User: What surface does the binder cover on this target, a DUF3800 domain-containing protein from a Chloroflexota bacterium?

Expert: It covers an exposed strand and the neighbouring loops and helices. The binder, an 82-residue minibinder, pairs its first strand with the target's and lays a helix alongside. All structures and binding effects here are computed from modelled interfaces, not measured.

User: These are the sequences.

Target: MSHEDGRHLLKPPSRDFLFVDESGDLGDGTGGSTSYYTVFGLHVADTTYKHAMEHLTNYRYFHGVTKELKSSKQKTMSPHRRRFMEGLSACASEGIISCSCVFLRKLEYTGPYLHTHSYGGRLPIRFRNFVLKQLLYFHFEHSPIRTEERELVLDRFEMSLEDRLNLEEYLRNDYRLPTLKHITHADSTYVEMLQVTDMLAGPFKQFALHTADDDLREALAFVKVRDITFIDKDKP

Starting binder: MKKPILFRSRYDEDGRLRLKSVIIADGDTLTVAMYDVEEDELEVVEVPEDHFREVWDALREAKSAEEFLRLLEEEYGIKVRR

Predicted starting complex, target first:
């Protein structure tokens, strides 16, 4: 009996989680504003959540890190970072996790809400929410993970109550998205899977993957990426 | 100093908001407030901060404040304080 023959005996998943990391400021790309805006999603089922978490736990243990890990502080491909990335890549090849990233170049962006001349004008919060929705559309096109109870987990704990409720309504009223039964806004210092997501997202921030060495690009090949710079402005 | 660290909304199959949860960190204590929208009932408990993972696990699994408390006390062996 092969290793895979035992999988039919495992408890089927009953819920899934999409953890989201957002990178870049909400400026329009001029002055000191970031040149890119990037949204990364890490999708995992409840039955494999702890298995995916083992990779972060091991990484922290070998680095002696007791506080929140941030990708901006992990700039080289150490042996432990390689093991971390390779462990998550193996999870992806087994269908345990699924990762997606959307990005845009702000100065060339043709979509709504970023520039004064954009469709809908300059509305930074609406821009942020619009791009998140584009990640969700893209991710749910290809993720094999599907259950009856889907949870979205955002690193947005500092949003006002009104902004959180508006986002939840915006996402839940879209018939083109799977139903979101749970929406969580959390401080990543407490939610470790948001830290895993940040660690995976790091090379994609500011479109840095093109300048990354070959080993890093290979380790992250499992991540699906979509450039939305030239998105259709008539379909917000 | 009190610091909200997590807000969570649970919706039912009809799209109605059913449970709102907030976790507040205050020193070495977590305050978990759970509001059942249908029953208009609020439950507030305190849990040691070093049990955040069990709180998060229980919050993700529970469909009610009663189930949340049962999971913490009976499944995880964590004593909660009202």
């Amino acid at each position: 009996m092969s290793h895979e023959d035992g999988r039919h005996l495992l408890k089927p998943p009953s819920r899934d989680f999409l953890f989201v990391d957002e990178s870049g400021d909400l400026g329009d790309g001029t002055g000191g504003s970031t040149s890119y805006y990037t949204v990364f999603g890490l999708h995992v089922a409840d039955t494999t959540y702890k298995h995916a978490m083992e990779h972060l736990t091991n990484y922290r243990y070998f680095h002696g890190v007791t506080k929140e890990l941030k990708s901006s502080k992990q700039k080289t491909m150490s042996p432990h970072r390689r093991r971390f990335m390779e462990g998550l890549s193996a999870c992806a090849s087994e269908g345990i996790i699924s990762c997606s990233c959307v990005f845009l170049r702000k100065l060339e962006y043709t979509g709504p809400y970023l520039h004064t001349h954009s469709y809908g004008g300059r509305l930074p919060i609406r821009f942020r929410n619009f791009v998140l929705k584009q990640l969700l559309y893209f991710h749910f096109e290809h993720s094999p993970i599907r259950t009856e109870e889907r949870e979205l987990v955002l690193d947005r704990f500092e949003m006002s109550l009104e902004d959180r409720l508006n986002l939840e309504e915006y996402l839940r009223n879209d018939y083109r998205l799977p139903t979101l039964k749970h929406i969580t806004h959390a401080d990543s210092t407490y939610v470790e899977m948001l830290q895993v997501t940040d660690m995976l997202a790091g090379p994609f921030k500011q479109f840095a993957l093109h300048t990354a060495d070959d080993d890093l690009r290979e380790a992250l090949a499992f991540v699906k990426v979509r450039d939305i710079t030239f998105i259709d402005k008539d379909k917000p | 100093m009190k610091k909200p660290i997590l807000f969570r909304s649970r919706y039912d199959e009809d799209g109605r908001l059913r449970l709102k949860s907030v976790i507040i960190a205050d020193g070495d204590t977590l305050t978990v407030a759970m509001y059942d929208v249908e029953e208009d009932e609020l439950e507030v408990v305190e849990v040691p901060e070093d049990h955040f993972r069990e709180v998060w696990d229980a919050l993700r699994e529970a469909k009610s404040a009663e189930e949340f408390l049962r999971l913490l006390e009976e499944e995880y062996g964590i004593k909660v304080r009202r």

Binder Ile5, in the first strand, pairs backbones with target Asp187 and rests against it and Tyr190. Loop residue Lys63 forms a salt bridge with target Glu149. After Ile5Lys and Lys63Leu, does binding go down?

Expert: Yes, predicted binding falls sharply, and no reliable pose emerges. Putting charge into a packed site may be costly, but either mutation could be responsible.

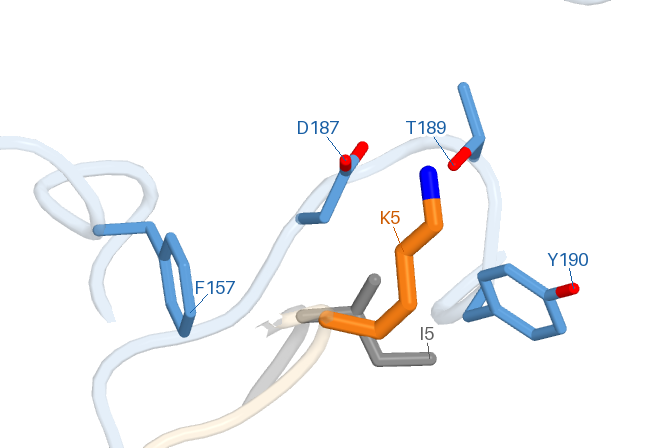
Ile5Lys near target Asp187 and Tyr190, with the old side chain gray, the new one orange and target residues blue. Each close-up shows one of several predicted models, with close polar atoms joined by dashes; only those that persist from model to model count as bonds in the text.

User: Binder Lys3 lies against target Phe157 and pairs with Asp187's charge, while Glu13 grazes target Lys181. Would Lys3Val with Glu13Gln disrupt binding?

Expert: Yes, predicted binding is severely disrupted, and the binder's placement is uncertain. Each mutation removes a charge near an opposite one, which may matter.

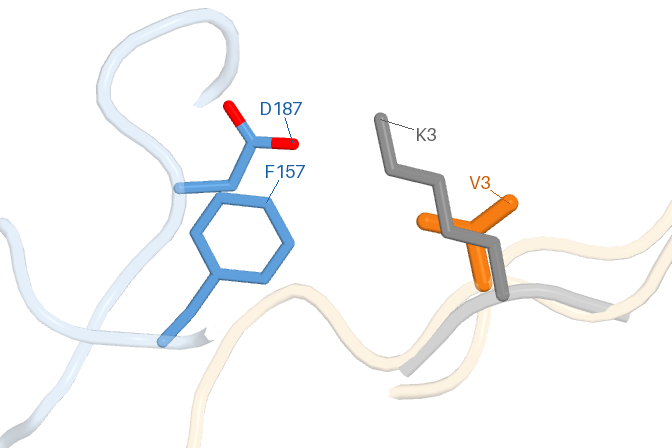
Lys3Val, laid onto the earlier design's pose, near target Phe157 and Asp187.

User: Binder Tyr11 hydrogen-bonds to target Glu168, leans on Arg172 and pairs backbones with Lys181. Estimate whether Tyr11Lys improves, impairs or maintains binding.

Expert: It likely impairs binding greatly. The backbone pairing survives, but the Glu168 bond disappears, and lysine brings positive charge beside target Arg172. Both probably hurt, despite new hydrogen bonds elsewhere along the strand.

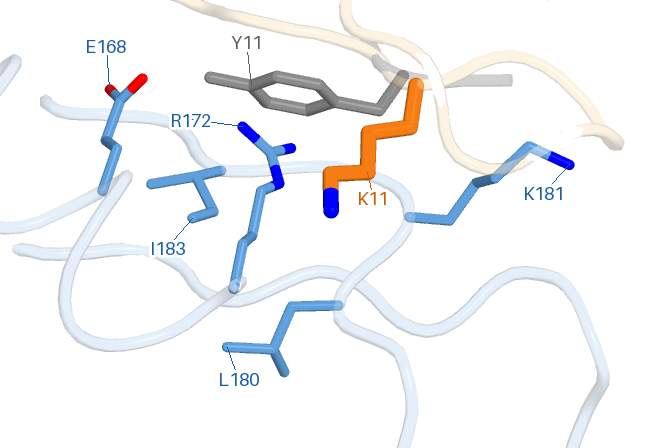
Tyr11Lys near target Glu168, Arg172 and Lys181.

User: Binder Leu6 sits on target Thr184 and Ala186, and helix residue Arg53 forms a salt bridge with target Glu192. In the model, do Leu6Gln and Arg53Asn tighten or loosen the complex?

Expert: They loosen the modelled complex. Gln6 keeps only Thr184, Asn53 finds no lasting partner, and binder Phe52 and Trp56 lose some packing. Lost nonpolar contact and lost charge pairing could both contribute.

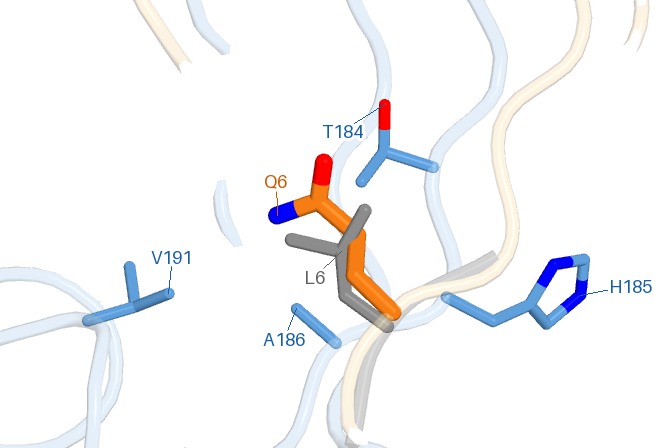
Leu6Gln near target Thr184 and Ala186.

User: Binder Phe7 lies against target Arg164 and His185 and pairs backbones with the latter. Does Phe7Ile lower binding?

Expert: No, predicted binding rises, and this becomes the current lead. Ile7 keeps the backbone bond and the Arg164 contact but stops packing against His185. The contacts don't explain the gain; perhaps the ring is too bulky here.

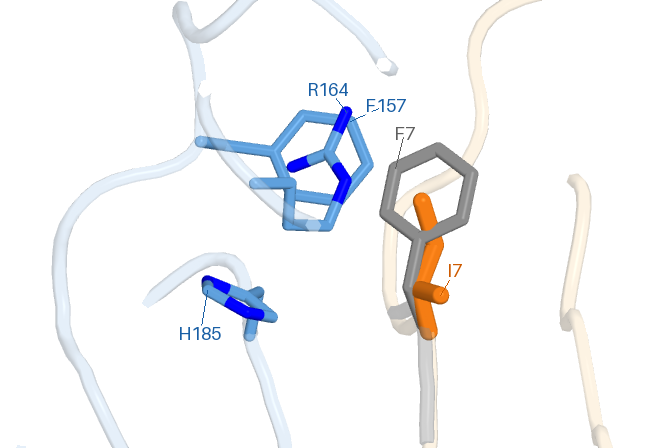
Phe7Ile near target Arg164 and His185.

User: In the current lead, binder Lys3 has no stable partner, and loop residue Glu49 touches and hydrogen-bonds to target Tyr190. Would Lys3Phe with Glu49Lys disrupt binding?

Expert: Yes, the predicted loss is large. Yet Lys49 keeps both interactions with Tyr190, and Phe3 remains unengaged, so the contacts leave the drop unexplained.

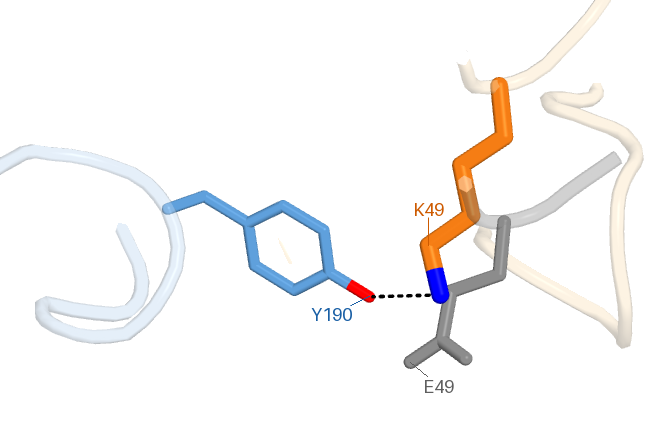
Glu49Lys near target Tyr190.

User: Binder Pro4 makes no steady contact, while Arg10 rests on target His182 and forms a salt bridge with Glu149. What is your estimate for Pro4Val with Arg10Glu?

Expert: They likely improve binding, and both carry forward into the current lead. Val4 just brushes target Arg156. Glu10 hydrogen-bonds to target His182 and takes over the salt bridge to Lys181 from binder Glu13. That pairing may help, as may valine's better fit to a strand backbone; this round cannot separate them.

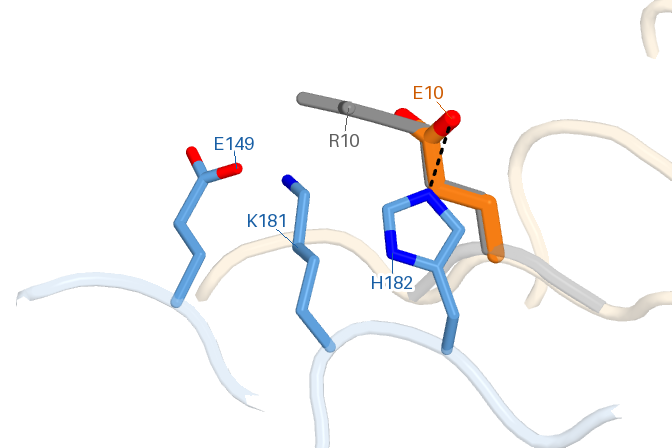
Arg10Glu near target Glu149, Lys181 and His182.

User: Binder Arg8 forms a salt bridge with target Glu151, hydrogen-bonds to His182 and lies across Thr184. Does Arg8Gln tighten or loosen the modelled complex?

Expert: It loosens it. Gln8 hydrogen-bonds to target Glu151 and Thr184, but a neutral amide probably cannot replace the charge pairing. Binder Arg53 also loses its bridge to target Glu192.

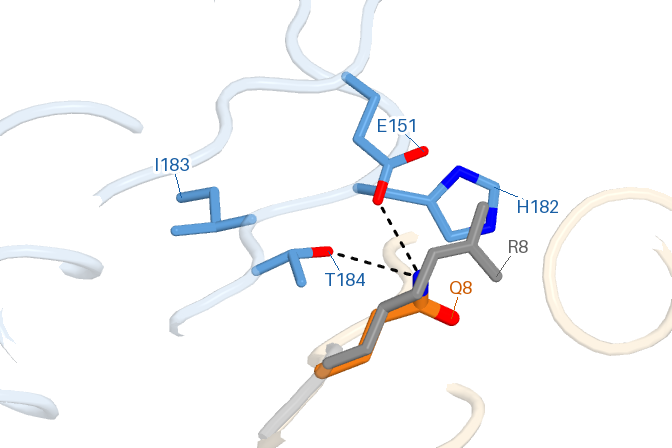
Arg8Gln near target Glu151, His182 and Thr184.

User: Binder Ile7 touches target Arg164 and pairs backbones with His185. After Ile7Glu, does binding go down?

Expert: No, predicted binding stays about level, and the current lead keeps isoleucine. Glu7 retains the backbone bond, forms a salt bridge with target Arg164 and touches Phe157. The position seems to accept either nonpolar packing or charge pairing.

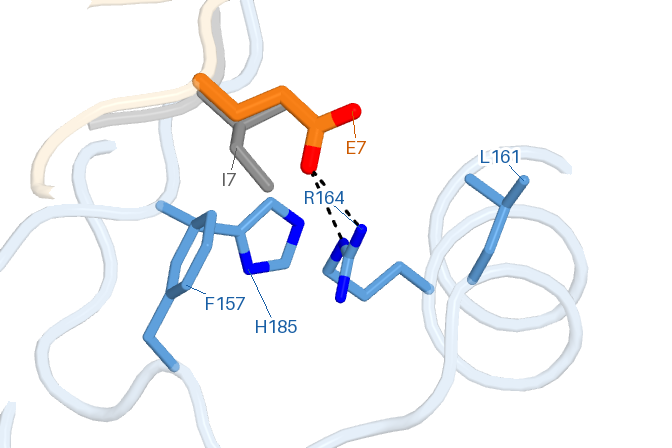
Ile7Glu near target Phe157, Arg164 and His185.

User: Binder Glu10 engages target Lys181 and His182, and Glu49 bonds to target Tyr190. Would Glu10Lys with Glu49Leu disrupt binding?

Expert: Yes, severely, in the prediction. Lys10 only rests on His182, and Leu49 hardly reaches Tyr190. The vanished salt bridge and hydrogen bonds plausibly explain this, though each mutation's share is unknown.

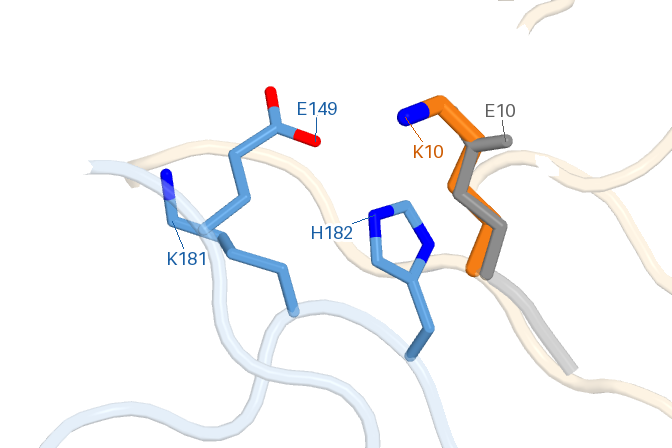
Glu10Lys near target Lys181 and His182.

User: Binder Gly15, in a loop, skims target Arg172. Does Gly15Gln improve, impair or maintain binding?

Expert: It likely maintains binding and is not carried forward. Gln15 only grazes target Arg172 and Thr179, probably too lightly to matter.

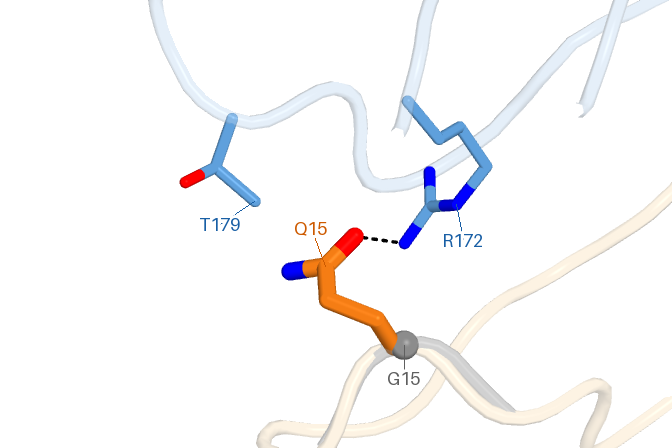
Gly15Gln near target Arg172 and Thr179.

User: Binder Ile5 nestles against target Asp187 and Tyr190, and Arg8 engages target Glu151, His182 and Thr184. In the model, do Ile5Leu and Arg8Lys tighten or loosen the complex?

Expert: They loosen the modelled complex. Leu5 keeps its backbone bond but stops packing on Asp187. Lys8 keeps the salt bridge, yet packs less and sits near the like charge of target Arg15. Side-chain shape may matter at either position.

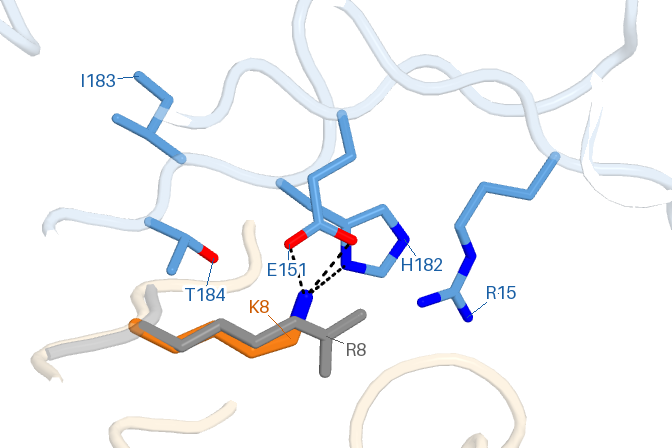
Arg8Lys near target Arg15, Glu151 and His182.

User: Does binding fall with Ile5Trp alone, at that same binder site against target Asp187 and Tyr190?

Expert: Yes, predicted binding falls steeply. Trp5 holds the backbone bond and touches Tyr190, but loses packing on Asp187, while binder Glu49, Phe52 and Trp56 each lose a contact. The large ring may displace its neighbours from a site that suits isoleucine's shape.

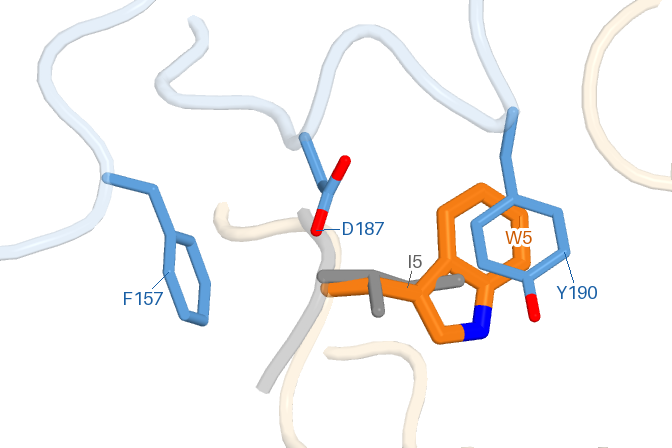
Ile5Trp near target Asp187 and Tyr190.

User: Binder Arg8 pairs with target Glu151, and helix residue Glu61 lightly touches target Arg15. Would Arg8Glu with Glu61Gln disrupt binding?

Expert: Yes, a large loss is predicted. Gln61 still grazes Arg15, whereas Glu8 faces Glu151 with the same charge. Repulsion is a plausible cause, though Glu61Gln may contribute.

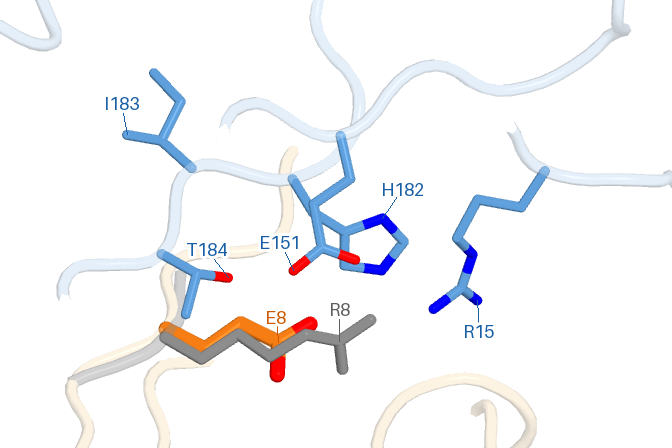
Arg8Glu near target Glu151, His182 and Thr184.

User: Binder Arg60, in the helix, makes a backbone hydrogen bond with target Arg15 and lies against target Phe17 and Tyr49. What is your estimate for Arg60Val?

Expert: It likely maintains binding, so the current lead stands. Val60 loses target Tyr49 but keeps the backbone bond and Phe17, suggesting that the long, charged side chain is dispensable.

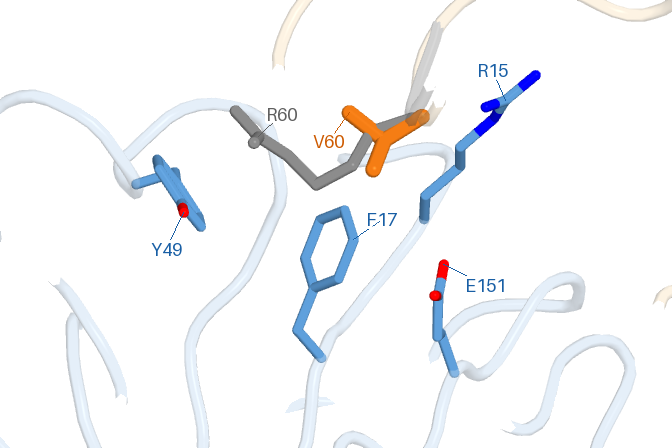
Arg60Val near target Arg15, Phe17 and Tyr49.

User: Which design is best overall?

Expert: The one carrying Pro4Val, Phe7Ile and Arg10Glu. It is predicted to bind far better than the start, with a confidently modelled interface.

Its sequence is: MKKVILIRSEYDEDGRLRLKSVIIADGDTLTVAMYDVEEDELEVVEVPEDHFREVWDALREAKSAEEFLRLLEEEYGIKVRR

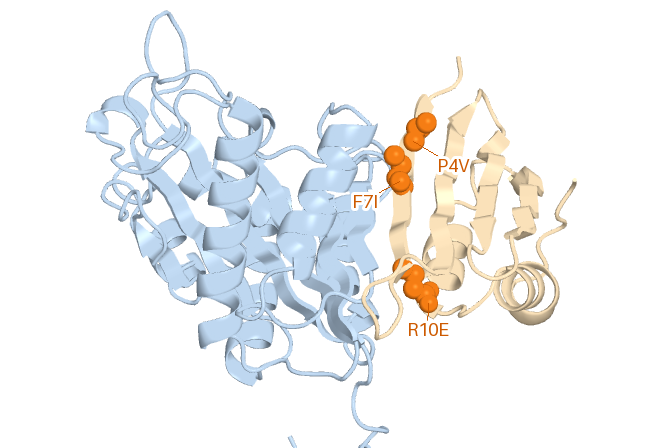
The whole final complex, with the target pale blue, the binder pale orange and side chains that differ from the start as orange spheres.

User: What does this target want from a binder?

Expert: The predictions favor a strand whose positions 5, 7, 9 and 11 pair backbones with target Asp187, His185, Ile183 and Lys181. Along it, they favor isoleucine at 5, isoleucine or glutamate at 7, arginine at 8 facing target Glu151, and tyrosine at 11 reaching target Glu168 and Arg172.

Binder Leu6, Glu10, Glu49 and Arg53 also look worth keeping, though they change only alongside other mutations. Binder Phe52 and Trp56, never varied, supply aromatic packing around target Val191, while positions 15 and 60 tolerate the replacements tried. The predictions argue against large rings at 5 and 7, losing the positive charge at 8, and placing like charges beside target Glu151 or Arg172.